# Designing an antibody Fv against bacterial small ribosomal subunit protein bS16

Target sequence: MVVIRLRRTGSKKKPFYQIVVTEKRNARNGKFIEKVGFFDPILKNKKYFLNRDRILYWKKNGAKLSKRVEKILSF

Starting Fv, with each chain numbered sequentially: VH: EVKLQESGGGLVQPGGSLKLSCATSGFTFSSYFMYWVRQTPEKRLEWVAYISPSGDNTYYPDTVKGRFTISRDNAKNTLYLQMSRLKSEDTAMYYCARESSEDALDYWGQGTTVTVSS VL: DIVLTQSPSSLSASLGDTITITCHASQNVVFFLSWYQQKPGNIPKLLIYKASNLHTGVPSRFSGSGSGTGFTLTISSLQPEDIATYYCQQSFGDDSTFGGGTKLEIK

A model of the two together, with the target as the first chain:
Amino acid sequence: MVVIRLRRTGSKKKPFYQIVVTEKRNARNGKFIEKVGFFDPILKNKKYFLNRDRILYWKKNGAKLSKRVEKILSF
Amino acid sequence: EVKLQESGGGLVQPGGSLKLSCATSGFTFSSYFMYWVRQTPEKRLEWVAYISPSGDNTYYPDTVKGRFTISRDNAKNTLYLQMSRLKSEDTAMYYCARESSEDALDYWGQGTTVTVSS
Amino acid sequence: DIVLTQSPSSLSASLGDTITITCHASQNVVFFLSWYQQKPGNIPKLLIYKASNLHTGVPSRFSGSGSGTGFTLTISSLQPEDIATYYCQQSFGDDSTFGGGTKLEIK
């Protein structure tokens, strides 16, 4: 099953997140099919980037969005 | 005024089924994530399910996955919880709650009691 | 699964005291942590959202702090109406888990 979810990168004490398309069975911070954005929680203004066209493509093709991705997309 | 009112609780035998409803008013229901949260007799709070504003995405803990189904009717401003294969551990007060844009449960209903008697 | 561990599980304090309640998350939840108050016989009520923001109508003697895995709720100048159980909740993950609660009594 294909999902769109956050993938943690950066250091243990400085979280930074990629928004990725991946197989549900893959490790949460492991391999992925495509990067479709990022989320930096440290930025005051909730700085994030979404490739909305790619997210829409995958959603139309049956990808399930995590709650956090769904909340970010609604901004 | 935001209002949430649960109904449909009651006494049911183990293995039984029950459907809870939550009638809402005073806000744009279709814009909010909605939750069912239960409180056990030991006073622990446990999320039971939540559902996206459109109803397209549902979320469950493993303890209820496959037995409970959350749904919503946005035309009727009503949230539902279908419970099946009920166990004694499901005995609790069941609350309907709204999740704000700030990711917190800012309004709660009065709750409806479900008792699964052995 | 993100486990929230509250400490202490119960606590007794005097009117006018300042107390702190801690919530530890088993994984980083950034600032997606909220605090709820449940007075005896009442439904839960939101106090703090996003770790440190007071919900509308909450007295300023309540405050929240922390990020990542460690969070605190502080109640200063304890009043009789503060007798309640306090719960933390995280909403960063797909699981939306609660802490076990902290029961506050006033001597």

All structures and binding outcomes here come from computational prediction, not laboratory measurement.

## Candidate 1

In which direction do light V30R and S91D shift predicted affinity?

Result: Sharply downward. In the starting design, light V30 rests against target Y17 and P41, while the light S91 backbone hydrogen-bonds to target R68. The variant has no reliable pose. Arginine may suit the nonpolar contact poorly, but either substitution could be responsible.

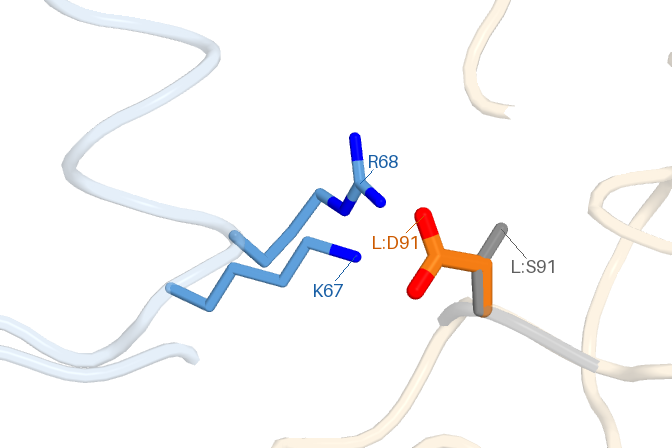
Light S91D, overlaid on the earlier pose, appears with target K67 and R68 (old side chain gray, new orange, target blue). Here and below, any dashes link polar atoms that lie close in one sampled model; the text goes by what most predictions agree on, which may be fewer bonds.

## Candidate 2

Do heavy F33M and E99D leave predicted binding better or worse than the current lead's?

Result: Much worse, with no dependable placement. Heavy F33 lies against target E70 and K71, and heavy E99 forms salt bridges with target K67 and K71. Methionine gives up the flat ring, and the shorter aspartate may struggle to reach both lysines.

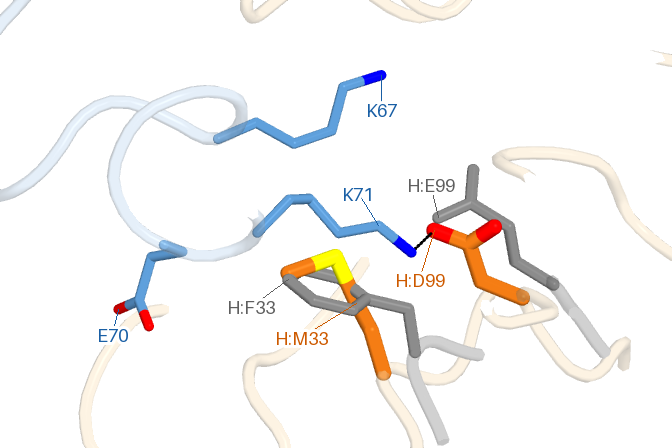
Heavy F33M and E99D with target K67, E70 and K71.

## Candidate 3

True or false: the light S91G, G93E variant is predicted to bind less tightly than the current lead.

Result: False; it is predicted to bind more tightly and becomes the lead. Light G91 keeps the backbone hydrogen bond to target R68, and light F92 adds another. Light G93 only grazes target K67, whereas E93 forms a salt bridge with target R28. That charge pairing plausibly helps, though neither substitution is tested alone.

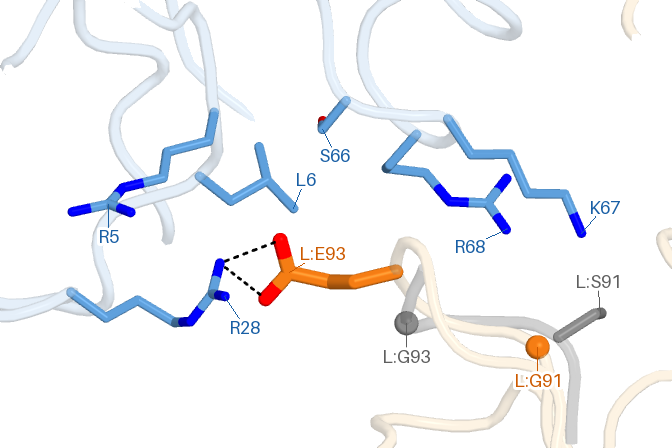
Light G93E and S91G with target L6, R28, K67 and R68.

## Candidate 4

How would predicted binding shift with light F32Y and F92D?

Result: It would likely weaken. Light Y32 keeps the contact with target R68 but loses F39. Light D92 trades packing against target L6 and Y17, and a backbone bond to R68, for a Y17 hydrogen bond and an R28 salt bridge. These polar gains apparently fail to cover the losses.

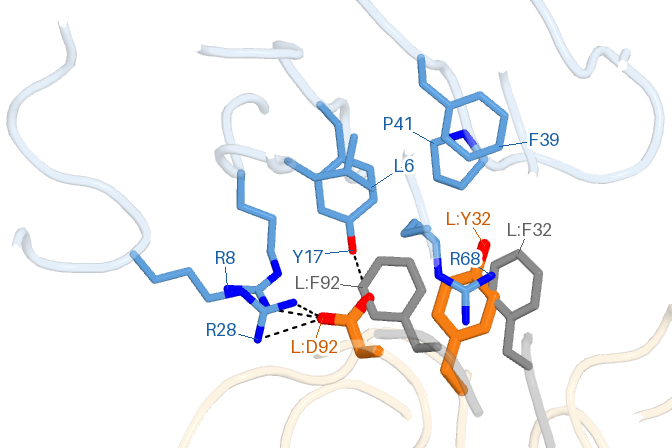
Light F92D and F32Y with target L6, Y17, R28, F39 and R68.

## Candidate 5

Do heavy Y50R and D103E improve predicted recognition of the target?

Result: No, predicted recognition worsens greatly, and the pose is uncertain. Heavy Y50 leans on target K67, which could repel an arginine. Heavy D103 pairs with target R68 and K71; glutamate preserves the charge but may disturb the geometry.

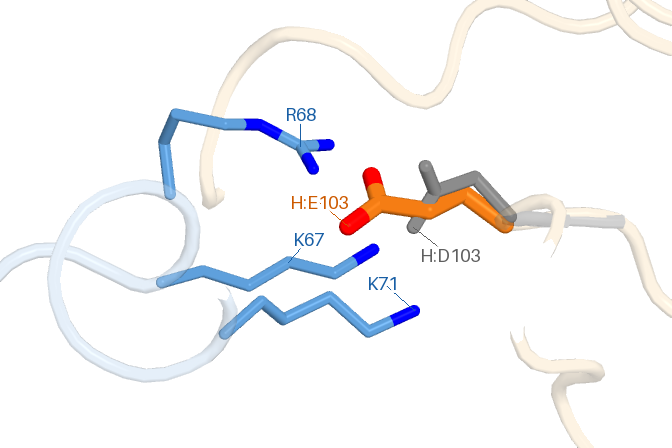
Heavy D103E, overlaid on the earlier pose, with target K67, R68 and K71.

## Candidate 6

Predict which way heavy E99R and D103L move affinity.

Result: Steeply downward in the model, which finds no convincing pose. These CDR-H3 acids pair with K67, R68 and K71 on a target helix. Reversing one charge and removing the other probably leaves that positive cluster without partners.

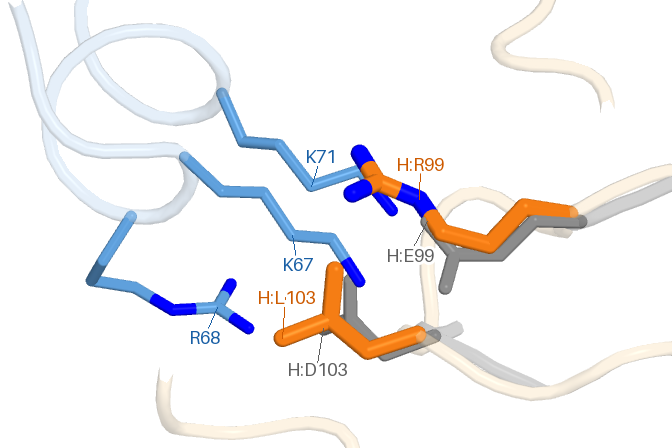
Heavy E99R and D103L, overlaid on the earlier pose, with target K67, R68 and K71.

## Candidate 7

Is binding expected to be better or worse with heavy F33Q and light F92M?

Result: Far worse, by prediction, with no settled pose. Heavy F33 covers target K67, E70 and K71, and light F92 sits against target L6 and Y17. Both rings give way to flexible chains, so the cost cannot be assigned to either.

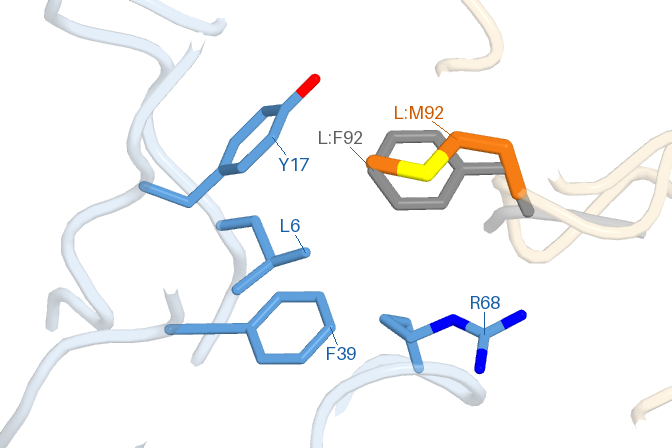
Light F92M with target L6, Y17, F39 and R68.

## Candidate 8

True or false: light V30N with F32P lowers predicted affinity.

Result: True, by a wide predicted margin, and the variant cannot be placed reliably. Light V30 contacts target Y17 and P41, while light F32 contacts target F39 and R68. Asparagine makes the first site polar, and proline removes an aromatic ring and may distort CDR-L1.

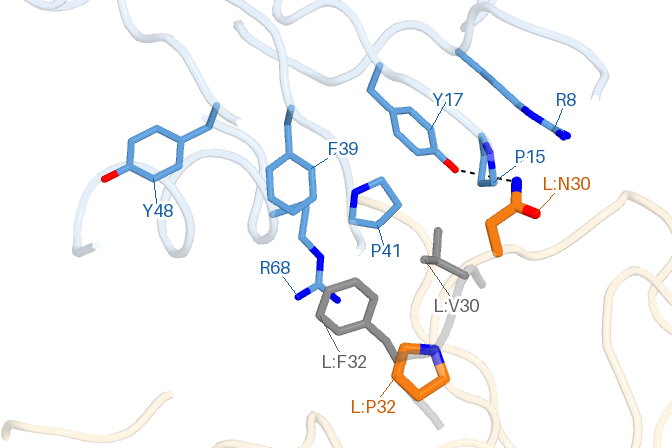
Light V30N and F32P with target Y17, F39, P41 and R68.

## Candidate 9

What would heavy D103N and light F31Y do to predicted binding?

Result: It would likely weaken greatly, with no trustworthy pose. Asparagine resembles heavy D103 in shape but cannot form its salt bridges with target R68 and K71. Light F31 only brushes target P41 and K47, making the lost charge the likelier cause.

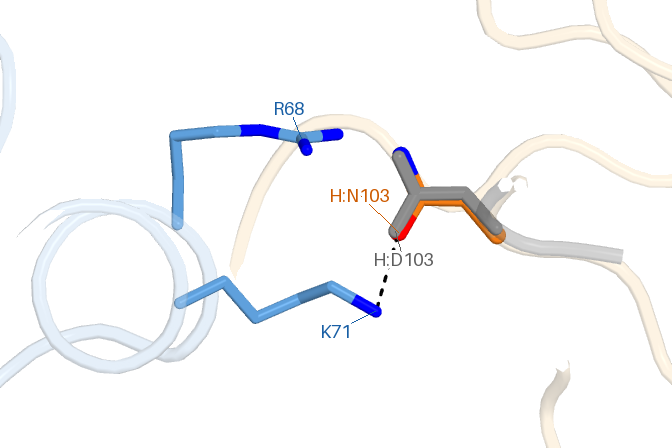
Heavy D103N with target R68 and K71.

## Candidate 10

Do heavy Y50V and Y59S confer better predicted recognition?

Result: No, predicted recognition worsens. Both CDR-H2 tyrosines pack against target K67, and heavy Y59 also hydrogen-bonds to target E70. Neither smaller replacement holds a lasting contact. Heavy E99 and light E93 gain interactions with K67, apparently too little to replace both rings.

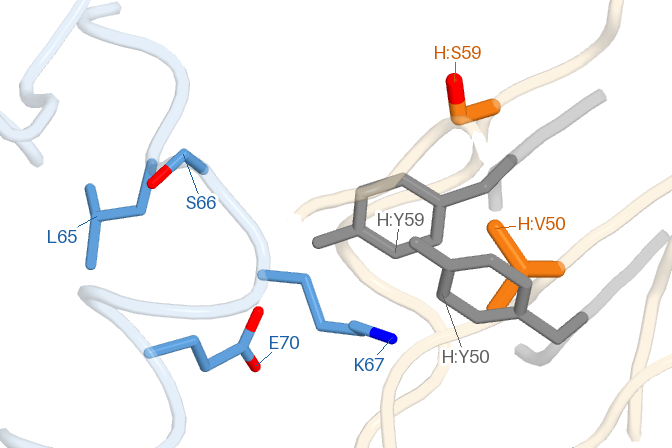
Heavy Y59S and Y50V with target K67 and E70.

## Candidate 11

In which direction do heavy F33W and Y59N shift predicted affinity?

Result: Upward; affinity likely rises, and this becomes the lead. Heavy W33 keeps the contacts with target K67, E70 and K71, perhaps covering them better with its broader ring. Heavy N59 loses the tyrosine's contacts, but heavy N57 and light E93 gain hydrogen bonds to the target backbone at L65 and L6, respectively. Heavy Y59 therefore seems dispensable here.

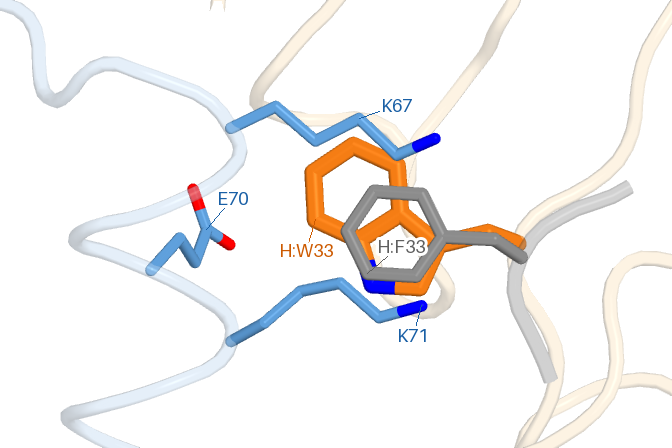
Heavy F33W with target K67, E70 and K71.

## Candidate 12

Do heavy D56E and D103N leave predicted binding better or worse?

Result: Much worse. Heavy position 56 has no stable target contact with either acid. Heavy N103 hydrogen-bonds to and packs against target K71, but the salt bridges to K71 and R68 are gone. A neutral amide seems a poor substitute for this charge.

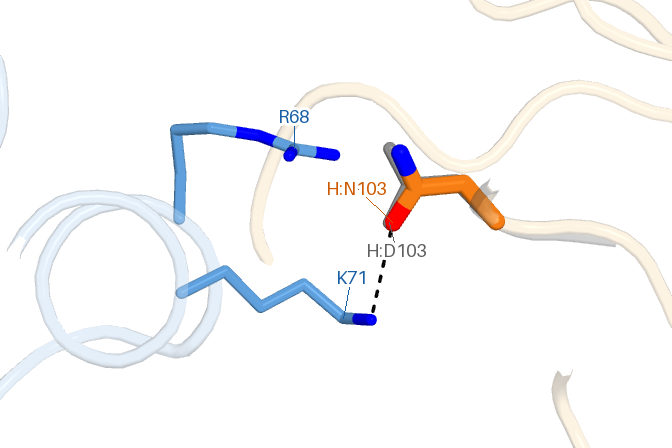
Heavy D103N with target R68 and K71.

## Candidate 13

True or false: the heavy E99W, light V30W variant is expected to bind less tightly than the current lead.

Result: True; predicted binding is far weaker, and no clear pose emerges. Tryptophan cannot supply heavy E99's salt bridges with target K67 and K71. At light position 30, it may also crowd target Y17 and P41.

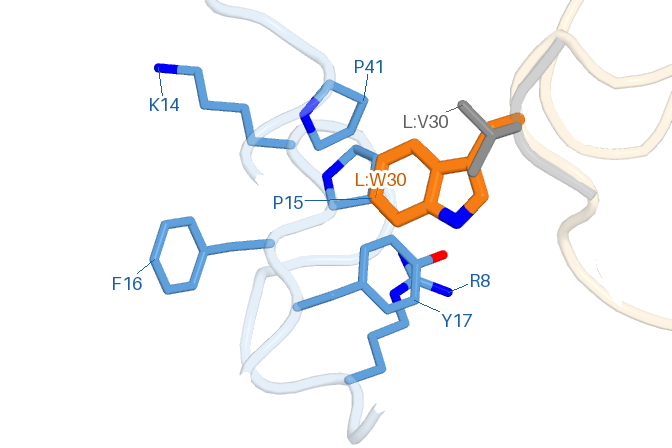
Light V30W, overlaid on the earlier pose, with target P15, Y17 and P41.

## Candidate 14

How would predicted binding respond to light G91Q and F92M?

Result: It would probably stay about level, so the lead stands. Light Q91 adds a hydrogen bond to target K67, while light M92 keeps target Y17 but loses L6. Both retain their backbone bonds to target R68. Methionine's tolerance here suggests heavy F33Q matters more in candidate 7, although the backgrounds differ.

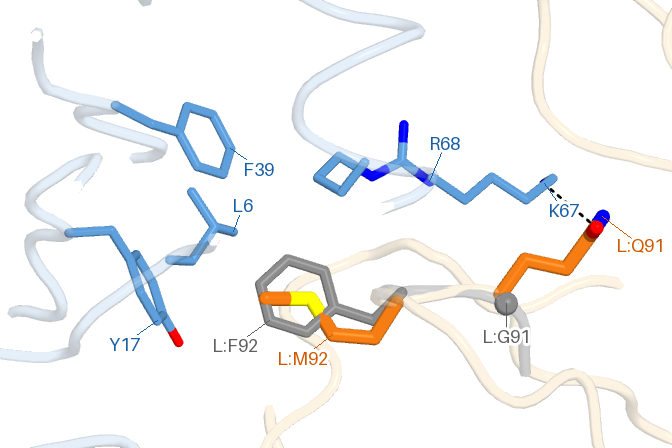
Light F92M and G91Q with target L6, Y17, K67 and R68.

## Candidate 15

Do light E93Q and D94L improve predicted recognition?

Result: No, predicted recognition falls sharply, leaving the pose unresolved. Light E93 forms a salt bridge with target R28 and hydrogen bonds with S66 and the L6 backbone, while light D94 rests on S66. Removing both CDR-L3 acids probably weakens attraction to this basic surface.

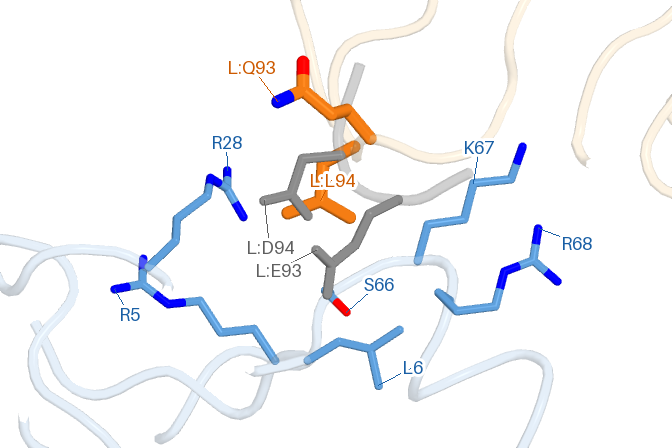
Light E93Q and D94L, overlaid on the earlier pose, with target L6, R28 and S66.

## Candidate 16

Predict which way light F31I and F92E move affinity.

Result: Neither way; predicted affinity is about unchanged, and the lead stays. Light I31 picks up target I42. Light E92 loses target L6, but still packs against Y17, hydrogen-bonds to it and keeps the backbone bond to R68. It also takes over the R28 salt bridge from light E93, so that pairing is only relocated.

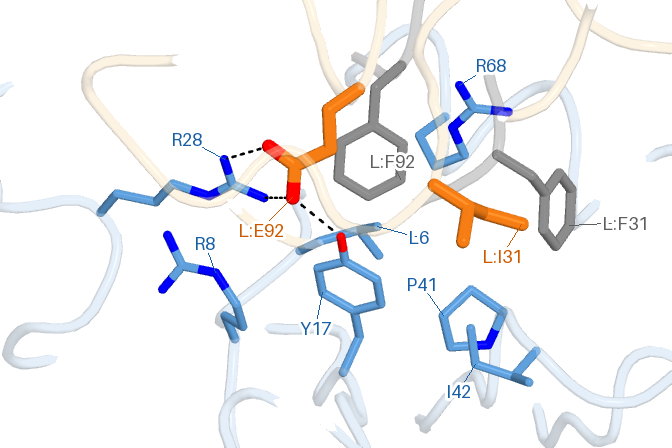
Light F92E and F31I with target L6, Y17, R28, I42 and R68.

## Candidate 17

On the current lead, do heavy D103N and light F31Y make predicted binding better or worse?

Result: Far worse, as in candidate 9. Light Y31 settles against target P41, but heavy N103 offers only a hydrogen bond to target K71 in place of the R68 and K71 salt bridges. With candidate 12, this points to the missing charge.

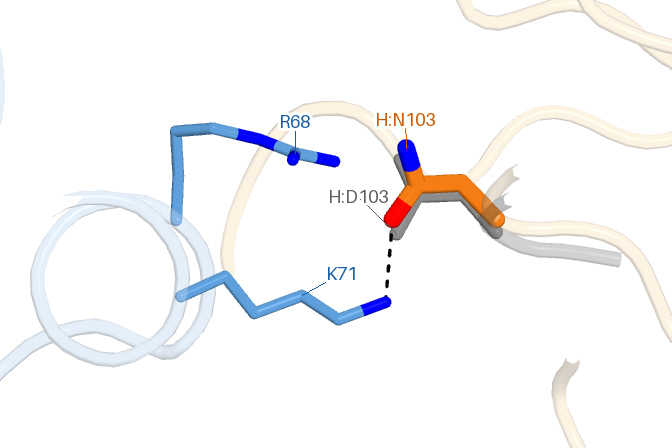
Heavy D103N with target R68 and K71.

## Candidate 18

True or false: heavy S52K with light F31G reduces predicted affinity.

Result: False; predicted binding tightens, making this the lead. Heavy S52 scarcely reaches target E70, whereas K52 packs against it and forms a salt bridge, despite the like charge of nearby target K59. Light G31 gives up only marginal contacts. The new bridge is a plausible cause, though it is not isolated.

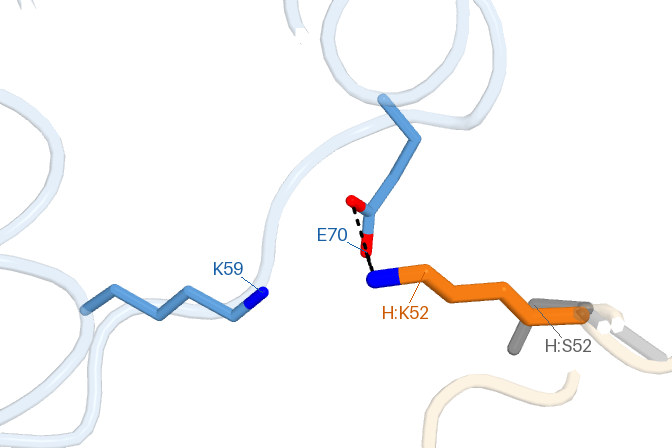
Heavy S52K with target K59 and E70.

## The final design

Candidate 18 is the best overall, carrying heavy F33W, S52K and Y59N with light F31G, S91G and G93E. It is predicted to bind far better than the start, with moderate confidence in the interface.

Final sequence: VH: EVKLQESGGGLVQPGGSLKLSCATSGFTFSSYWMYWVRQTPEKRLEWVAYIKPSGDNTNYPDTVKGRFTISRDNAKNTLYLQMSRLKSEDTAMYYCARESSEDALDYWGQGTTVTVSS VL: DIVLTQSPSSLSASLGDTITITCHASQNVVGFLSWYQQKPGNIPKLLIYKASNLHTGVPSRFSGSGSGTGFTLTISSLQPEDIATYYCQQGFEDDSTFGGGTKLEIK

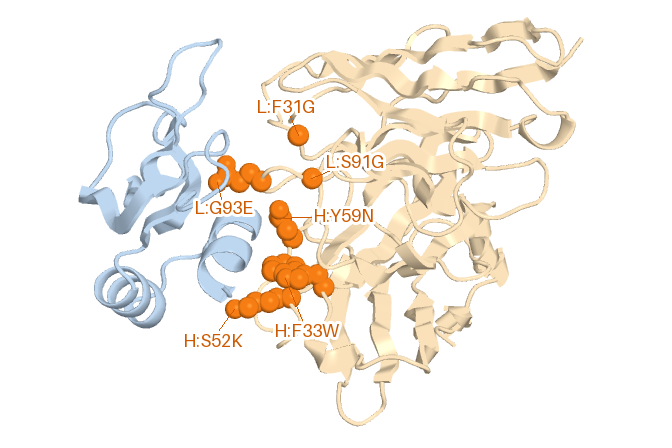
The final complex, with the target pale blue, the binder pale orange and side chains that differ from the start as orange spheres.

## What this target wants from a binder

The predictions favor acids facing the target's basic residues: heavy E99 for K67 and K71, heavy D103 for R68 and K71, and light E93 for R28, with light D94 beside S66. A positive charge appears useful at heavy position 52, where it reaches target E70.

They also favor aromatic packing around these charges, with heavy W33 across target K67, E70 and K71, heavy Y50 on K67, and light F32 on R68. Compact, nonpolar light V30 suits target Y17 and P41. Light positions 91 and 92 bind target R68 through their backbones and accept some variety, with the side chain at 92 best kept packed against target Y17. Heavy position 59 and light position 31 can do without rings.

Since every substitution comes paired, individual effects remain inferences. Still, the predictions argue against neutralizing, reversing or resizing the CDR-H3 acids, removing both CDR-L3 acids, losing the ring at heavy position 33 or 50, and placing polar or bulky residues at light position 30.